Interviewer: The target is a DUF6924 domain-containing protein from Actinoplanes, possibly just one domain of it, and the binder is a nanobody, numbered sequentially along its chain.

Target: MTELNLPDVDSPLLVRTNFAYPEEWAALVKAAAAPSARDGFTASFEVVDDPAYDGVTPARLLTLVPADPKQSFVLVADELALAHPEFPILVINLDEDDEDEDEDEDDEDDDEDGDGEDEEQGPGSRYGTTFRVVAAELWSVENNLSLANMDWDDFADNVEGDGIFRGFA

Starting nanobody: EVQLVESGGGQVETGGSLRLSCQASGSTSSINLSAWFRQRPGKEREFVATISKGGDKITYGSSVKGRFTISRDNAKSTVYLQMNSLKPEDTAVYYCYAWTKVGYSWGQGTQVTVSS

Structure prediction before any mutation:
């Protein structure tokens, strides 16, 4: 009844969590879906536009993600994303399994404490961390993360001083 | 993990000025961007202003541009909102907001009342 369930789909989700800005929501979605100016690339995402998500926090949203998500991130149109003129969409990291499968399988460095790296080495502790991307540059983040062509840090380390990624220079 | 406390609200006559403060505590180094929002009686919450961690990127809502100034003092982990030329329409609860690497936090709000 009031229980929330995120769709289990192949595309990244864009979850609307604020419903006080209806015109800005329409503009954000249009900008997020628009082709890039140079090459015509588009972001691929599924919209979750359900008032039951109004006010859902990133922490709550993380509890709603499937145990084995198909995508390494989720997108959120929260109040700041809708209120700010550049529509800075929140990107939440969902990738948490970068250490335990591969290192156990390569067992030659077993004495090296392949299990010891399961302490969730520094890069692996990024689960649930965030950055923002202006809607006009969502294509870059979505395409490259969905294809595993670039890593989380390639974007998180290229945000401007306000935590917002506005493209590569 | 970031706690925000607003202060400086009160009652002022039309045309007057007030300065709001928002002091942050906890994991304040994780703050990317700070903001002020407000909620007028019977209205939905609306955007007032944002300021970057370094203070170099600032955005204002159209209804306050030219009258309000957001600023910050990182040594005190404090963000300010200087409100000048106040109007009865500025009567609202003003909320401090901080977006961090892992989430966001709201203050409890401070009441500003502008009498005619």
């Amino acid at each position: 009844m009031t229980e929330l369930n995120l769709p289990d789909v192949d595309s990244p989700l864009l979850v609307r969590t604020n419903f006080a800005y209806p015109e800005e929501w329409a503009a954000l979605v249009k900008a997020a879906a628009a082709p890039s100016a140079r090459d015509g690339f588009t972001a691929s995402f599924e919209v979750v536009d359900d008032p039951a998500y109004d006010g859902v926090t990133p922490a709550r949203l993380l509890t709603l993600v499937p145990a084995d998500p198909k995508q390494s991130f989720v997108l959120v149109a929260d109040e700041l994303a809708l209120a700010h003129p550049e529509f800075p969409i929140l990107v939440i990291n969902l990738d948490e399994d970068d250490e335990d499968e591969d290192e156990d399988e390569d067992d030659e460095d077993d004495d090296e404490d392949g299990d010891g790296e399961d302490e969730e080495q520094g890069p692996g502790s990024r689960y649930g961390t965030t950055f923002r991307v202006v809607a006009a540059e969502l294509w870059s983040v979505e395409n490259n993360l969905s294809l595993a062509n670039m890593d989380w840090d390639d974007f998180a380390d290229n945000v401007e001083g306000d935590g917002i990624f506005r493209g590569f220079a | 993990e970031v706690q925000l406390v607003e202060s400086g609200g009160g009652q002022v006559e039309t045309g007057g000025s007030l300065r709001l403060s928002c002091q942050a505590s906890g994991s304040t180094s994780s703050i990317n961007l700070s903001a002020w929002f407000r909620q007028r009686p019977g209205k939905e919450r609306e955007f007032v202003a944002t300021i970057s961690k370094g203070g170099d990127k600032i955005t204002y809502g159209s209804s306050v541009k030219g009258r309000f100034t957001i600023s910050r003092d990182n040594a005190k982990s404090t963000v300010y909102l200087q409100m000048n030329s106040l109007k009865p329409e500025d009567t609202a609860v003003y909320y401090c907001y901080a977006w961090t690497k892992v989430g966001y936090s709201w203050g409890q709000g401070t009441q500003v009342t502008v009498s005619s």

What is the site like?

Designer: It spans the target's helical residues Glu79, Leu80 and Ala83, strands carrying Leu90 and Thr130 to Arg132, and loops that include acidic Glu160 and Asp162. All structures and binding outcomes here come from computation, not measurement.

Interviewer: What does K101N do in CDR3?

Designer: Predicted binding is improved, so it becomes the parent, the design that later mutations build on and are compared with. Lysine and asparagine both hydrogen-bond through their backbone to target Thr130, so the contacts don't explain the gain.

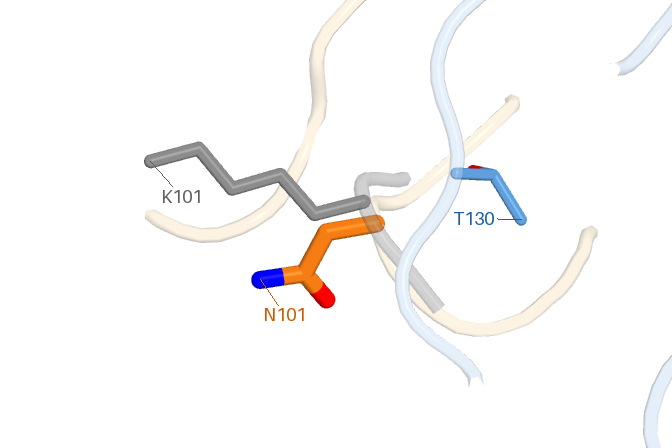
K101N beside target Thr130, with the old side chain gray, the new one orange and the target blue. The close-ups each come from a single predicted structure, whose polar contacts are dashed; the text goes by what most predictions agree on, which may be fewer bonds.

Interviewer: And S52A/T59A/Y97E?

Designer: Computed binding goes down sharply. Binder Ala52 still meets target Asp162, but Ala59 loses threonine's hydrogen bond to target His84, and Glu97 gives up tyrosine's packing against target Leu80. Binder Leu33 and Phe37 also lose contacts. This trial alone can't apportion the blame.

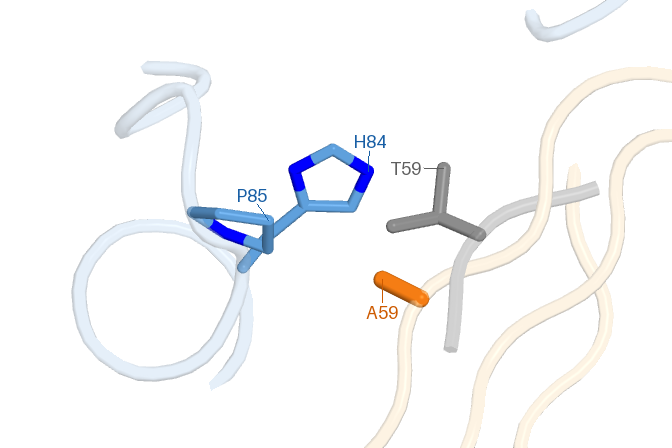
T59A with target His84 and Pro85.

Interviewer: What about K53N, in CDR2?

Designer: It outperforms the parent in silico and is carried forward. Either side chain only grazes target Gly161, leaving the reason unclear.

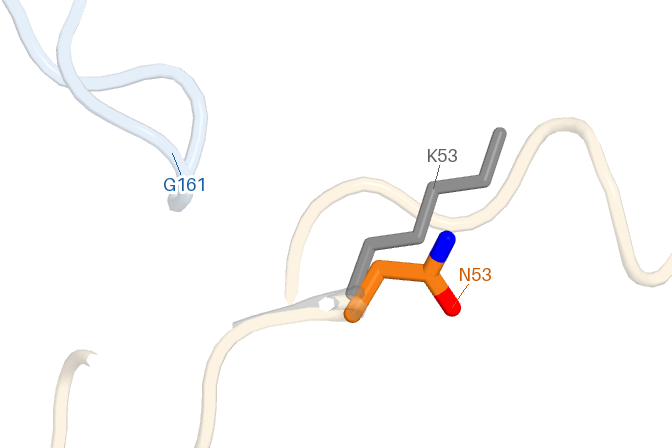
K53N with target Gly161.

Interviewer: How does N53R/K57S/Y104T fare?

Designer: It is predicted to bind far worse. Binder position 57 trades its salt bridge with target Glu160 for a hydrogen bond to Asp162, Thr104 loses tyrosine's contact with target Pro58, and Arg53 stays peripheral. Removing a positive charge from beside an acidic loop may hurt, though that isn't isolated.

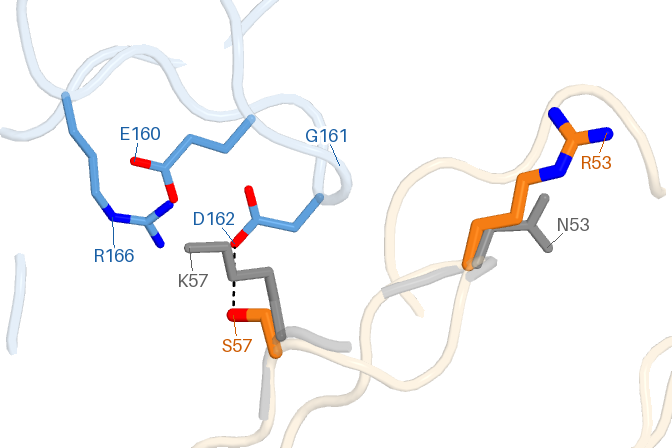
K57S and N53R with target Glu160, Gly161, Asp162 and Arg166.

Interviewer: And S52N?

Designer: Predicted binding is greatly reduced. The binder's serine rests against target Asp162; asparagine keeps that contact and adds packing and a hydrogen bond at the backbone of target Gly161. Perhaps the larger side chain fits awkwardly, but the contacts show no cause.

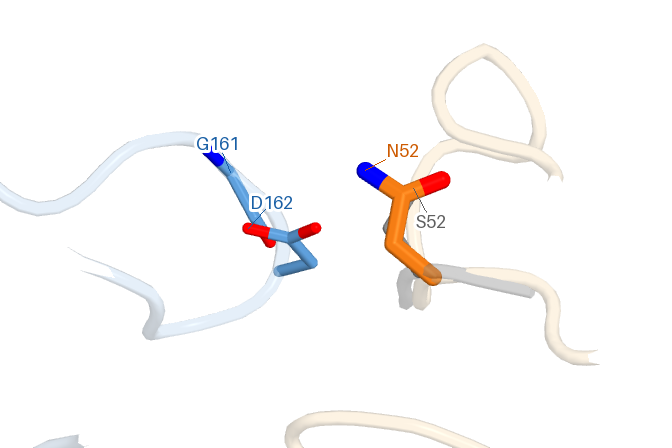
S52N with target Gly161 and Asp162.

Interviewer: What comes of N53S/T59I/N101L?

Designer: It underperforms badly in silico. Yet binder Ser53 gains a hydrogen bond to target Gly161, and Ile59 reaches target Glu86 as well as His84 and Pro85. Binder Leu101 makes backbone hydrogen bonds to target Thr130, which Asn101 only brushes in this parent. These added contacts leave the loss unexplained.

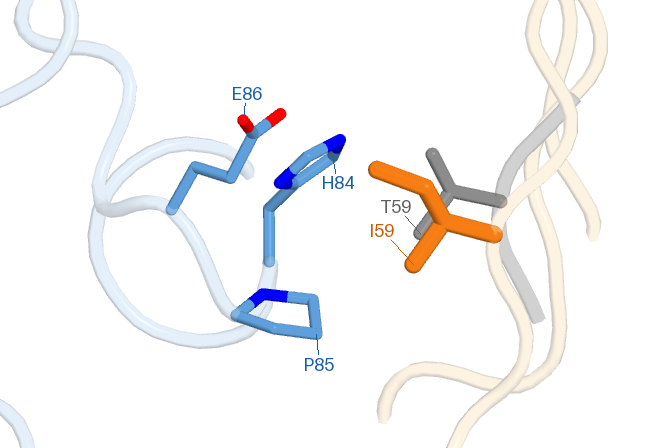
T59I with target His84, Pro85 and Glu86.

Interviewer: What does Y97F do?

Designer: Computed binding falls steeply. The binder's tyrosine lies against target Leu80, while the phenylalanine variant can't be placed reliably. Only a hydroxyl is removed, which suggests that this polar group matters.

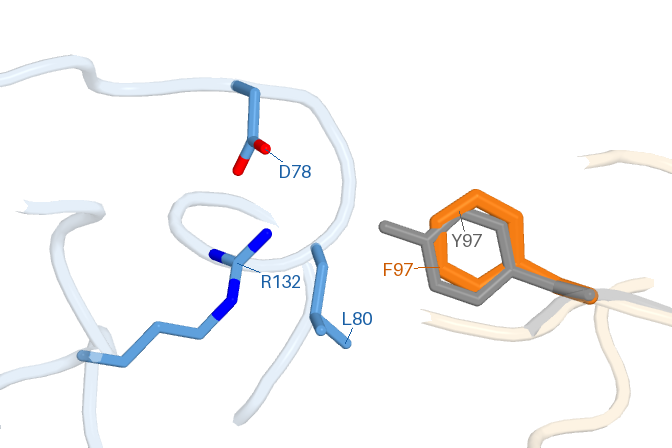
Y97F laid onto the parent's pose, with target Asp78, Leu80 and Arg132.

Interviewer: And Y97E alone?

Designer: It too is predicted to bind far worse. Packing on target Leu80 gives way to a negative charge near target Glu79, a likely repulsion. Binder Trp99 also shifts from target Leu90, Phe131 and Gly163 toward Leu80. This mutation could account for much of the earlier S52A/T59A/Y97E loss.

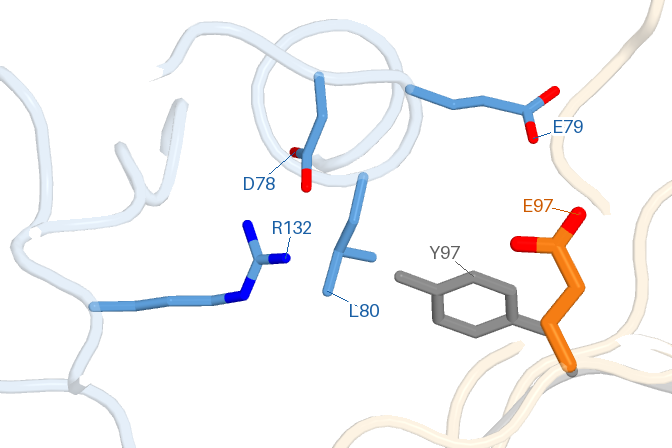
Y97E with target Asp78, Glu79, Leu80 and Arg132.

Interviewer: How about W99Y?

Designer: Predicted binding is essentially unchanged, so the parent stays. Tyrosine keeps tryptophan's contacts with target Leu90 and Arg132, loses Phe131 and Gly163, and hydrogen-bonds to Thr130. The new bond may offset the smaller ring.

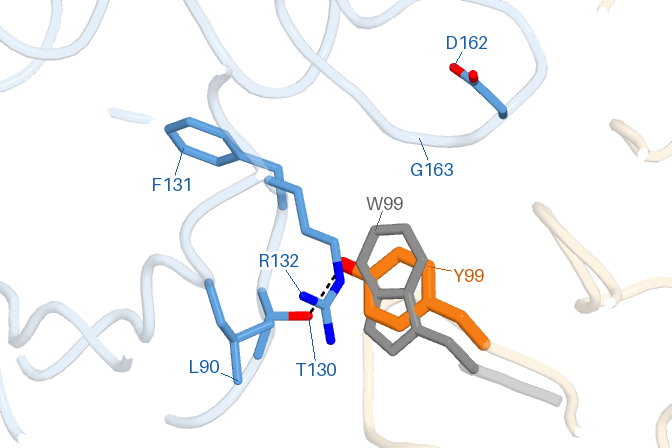
W99Y with target Leu90, Thr130, Phe131, Arg132 and Gly163.

Interviewer: And Y104E?

Designer: Computed binding holds about level, and the mutation isn't kept. The ring's contact with target Pro58 disappears and glutamate sits near the like-charged target Asp78, so this position seems tolerant.

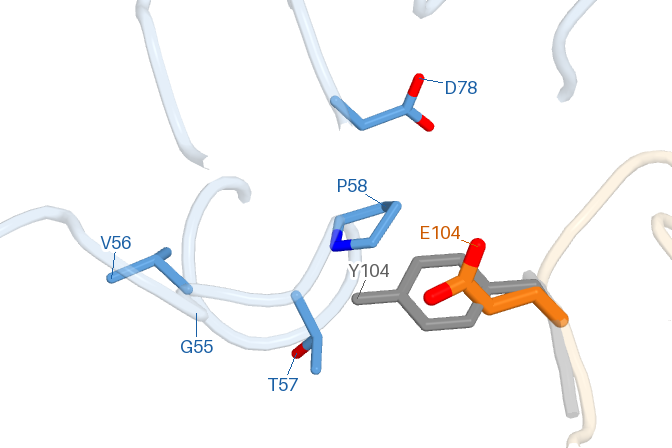
Y104E with target Thr57, Pro58 and Asp78.

Interviewer: What happens with L33F, in CDR1?

Designer: It underperforms the parent in silico by a wide margin. The binder's leucine nestles against target Leu80 and Asp162, whereas phenylalanine yields no dependable arrangement of the complex. The ring may be too bulky.

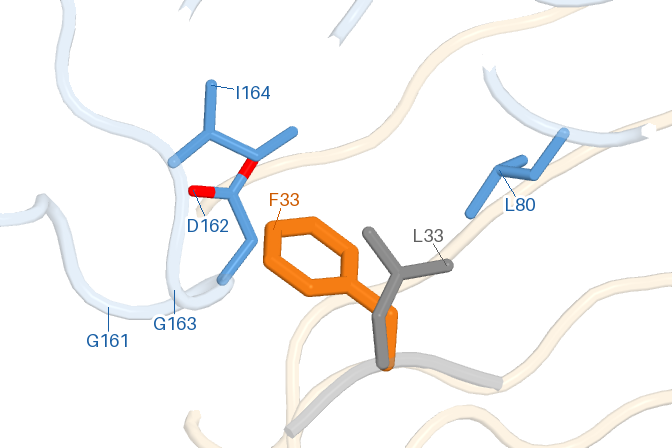
L33F laid onto the parent's pose, with target Leu80, Asp162 and Ile164.

Interviewer: And W99Q?

Designer: Predicted binding is reduced. Glutamine hydrogen-bonds to target Arg132 but abandons Leu90, Phe131 and Gly163. Binder Asn32 picks up target Asp162, apparently too little to replace an aromatic ring's packing.

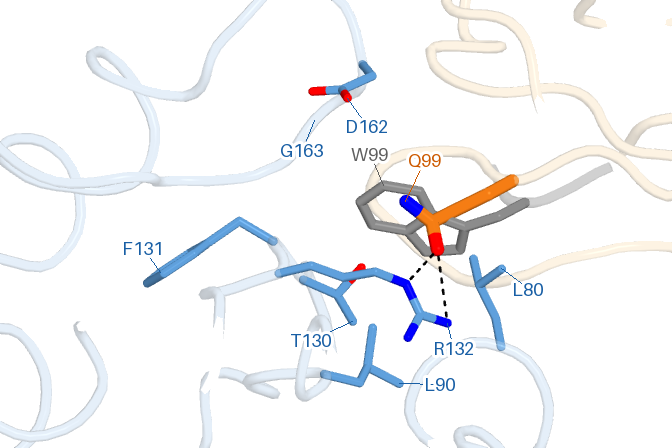
W99Q with target Leu90, Phe131, Arg132 and Gly163.

Interviewer: What about W99Y/N101T/Y104D?

Designer: Computed binding goes up, making this the new parent. Binder Tyr99 keeps packing on target Leu90 and Arg132 and adds a hydrogen bond to Thr130. Binder Thr101 turns a glancing contact into backbone hydrogen bonds with that same residue. Meanwhile, binder Asp104 leaves target Pro58 and lies near Asp78, and binder Lys57 loses its packing on the acidic loop. Firmer pairing with the target strand may explain the gain, but no single mutation can take credit.

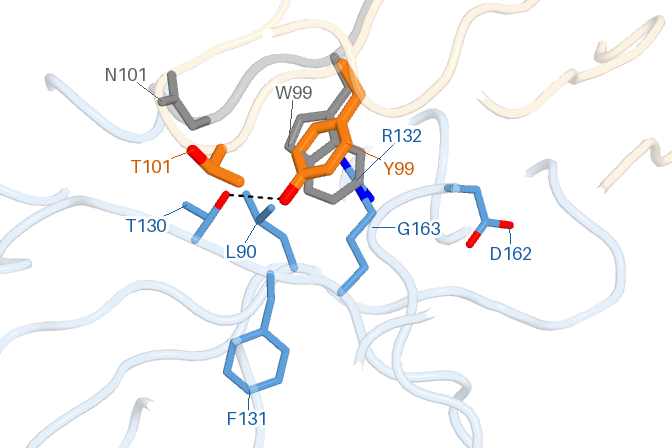
W99Y and N101T with target Leu90, Thr130 and Arg132.

Interviewer: How does L33A do?

Designer: It is predicted to bind much worse. Leucine leans on target Asp162, and with alanine the nanobody finds no convincing placement. Taken with L33F, this suggests the position needs a side chain of about leucine's size and shape.

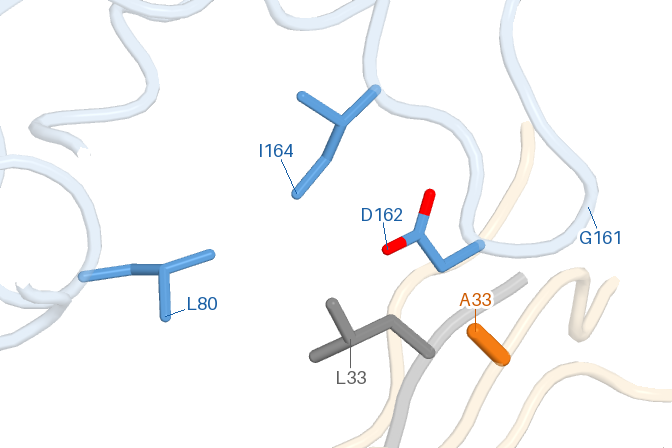
L33A with target Leu80, Gly161, Asp162 and Ile164.

Interviewer: And N53R/T101P/V102S?

Designer: Predicted binding is about the same, and the parent stands. Binder Pro101 preserves the backbone bonds to target Thr130, presumably through its carbonyl, since proline has no amide hydrogen. Binder Arg53 still skims target Gly161, and Ser102 loses valine's faint touch on target Thr129. Elsewhere, binder Tyr97 gains a hydrogen bond to target Arg132, while binder Thr59 stops packing against target His84.

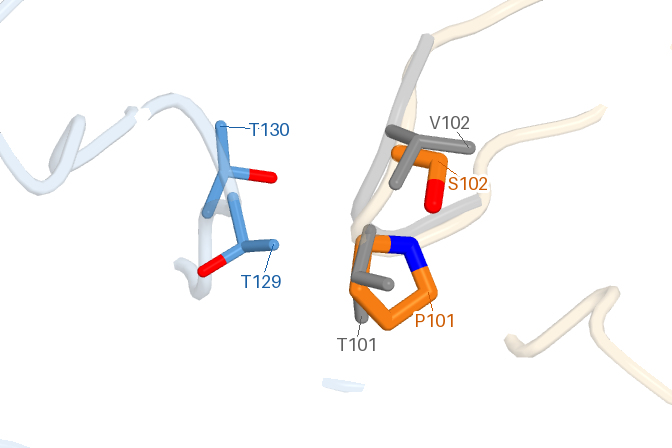
T101P and V102S with target Thr129 and Thr130.

Interviewer: What does Y99D do?

Designer: Computed binding goes down. Aspartate forms a salt bridge with target Arg132 and touches Leu80, but loses Leu90 and the hydrogen bond to Thr130. Binder Thr101 also loses its backbone-to-backbone bond, although binder Lys57 regains its packing. As with glutamine, a polar link to the arginine seems a poor substitute for a ring.

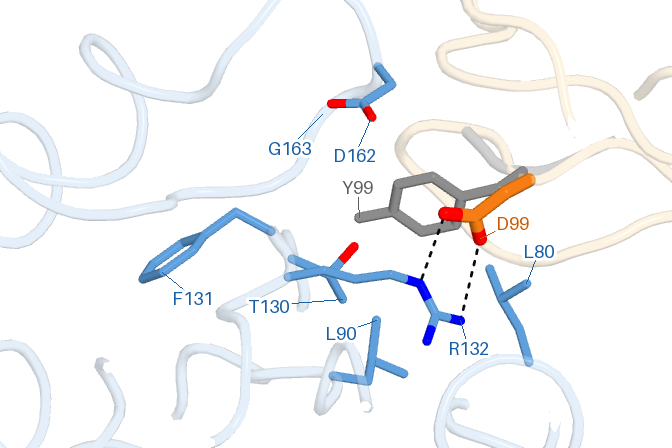
Y99D with target Leu80, Leu90, Thr130 and Arg132.

Interviewer: Which design comes out best overall?

Designer: The one carrying K53N/W99Y/K101T/Y104D. It is predicted to bind far better than the starting nanobody, with a confidently modelled interface.

Its sequence is: EVQLVESGGGQVETGGSLRLSCQASGSTSSINLSAWFRQRPGKEREFVATISNGGDKITYGSSVKGRFTISRDNAKSTVYLQMNSLKPEDTAVYYCYAYTTVGDSWGQGTQVTVSS

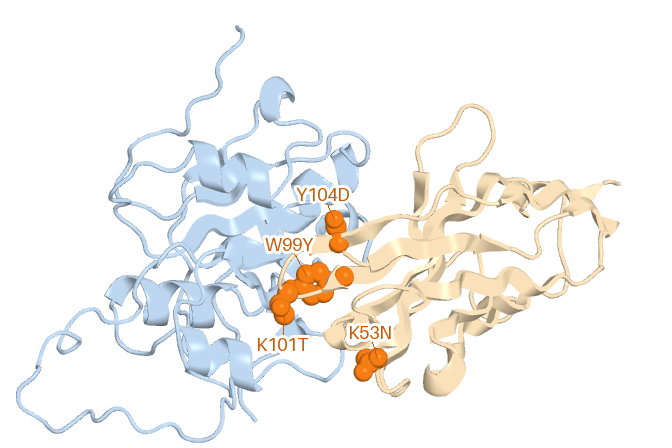
The final complex, with the target pale blue, the binder pale orange and side chains changed from the start as orange spheres.

Interviewer: So what does this target want from a binder?

Designer: The predictions favor a binder with tyrosine at 97 against target Leu80, an aromatic ring at 99 against target Leu90 and Arg132, and a backbone at 101 that pairs with target Thr130. Along the acidic loop, they favor the binder's mid-sized Leu33 and small Ser52. Binder Lys57, bridging to target Glu160, and Thr59, bonding to target His84, look worth keeping, though they change only in combinations. The framework's Phe37, Arg45, Phe47 and Trp106 cover target Glu79 and Ala83, but no trial varies them.

Binder position 104 appears more forgiving, accepting even an acid. The predictions disfavor phenylalanine or alanine at 33, asparagine at 52, phenylalanine or glutamate at 97, and a smaller, nonaromatic polar residue at 99, even when it adds a hydrogen bond or salt bridge.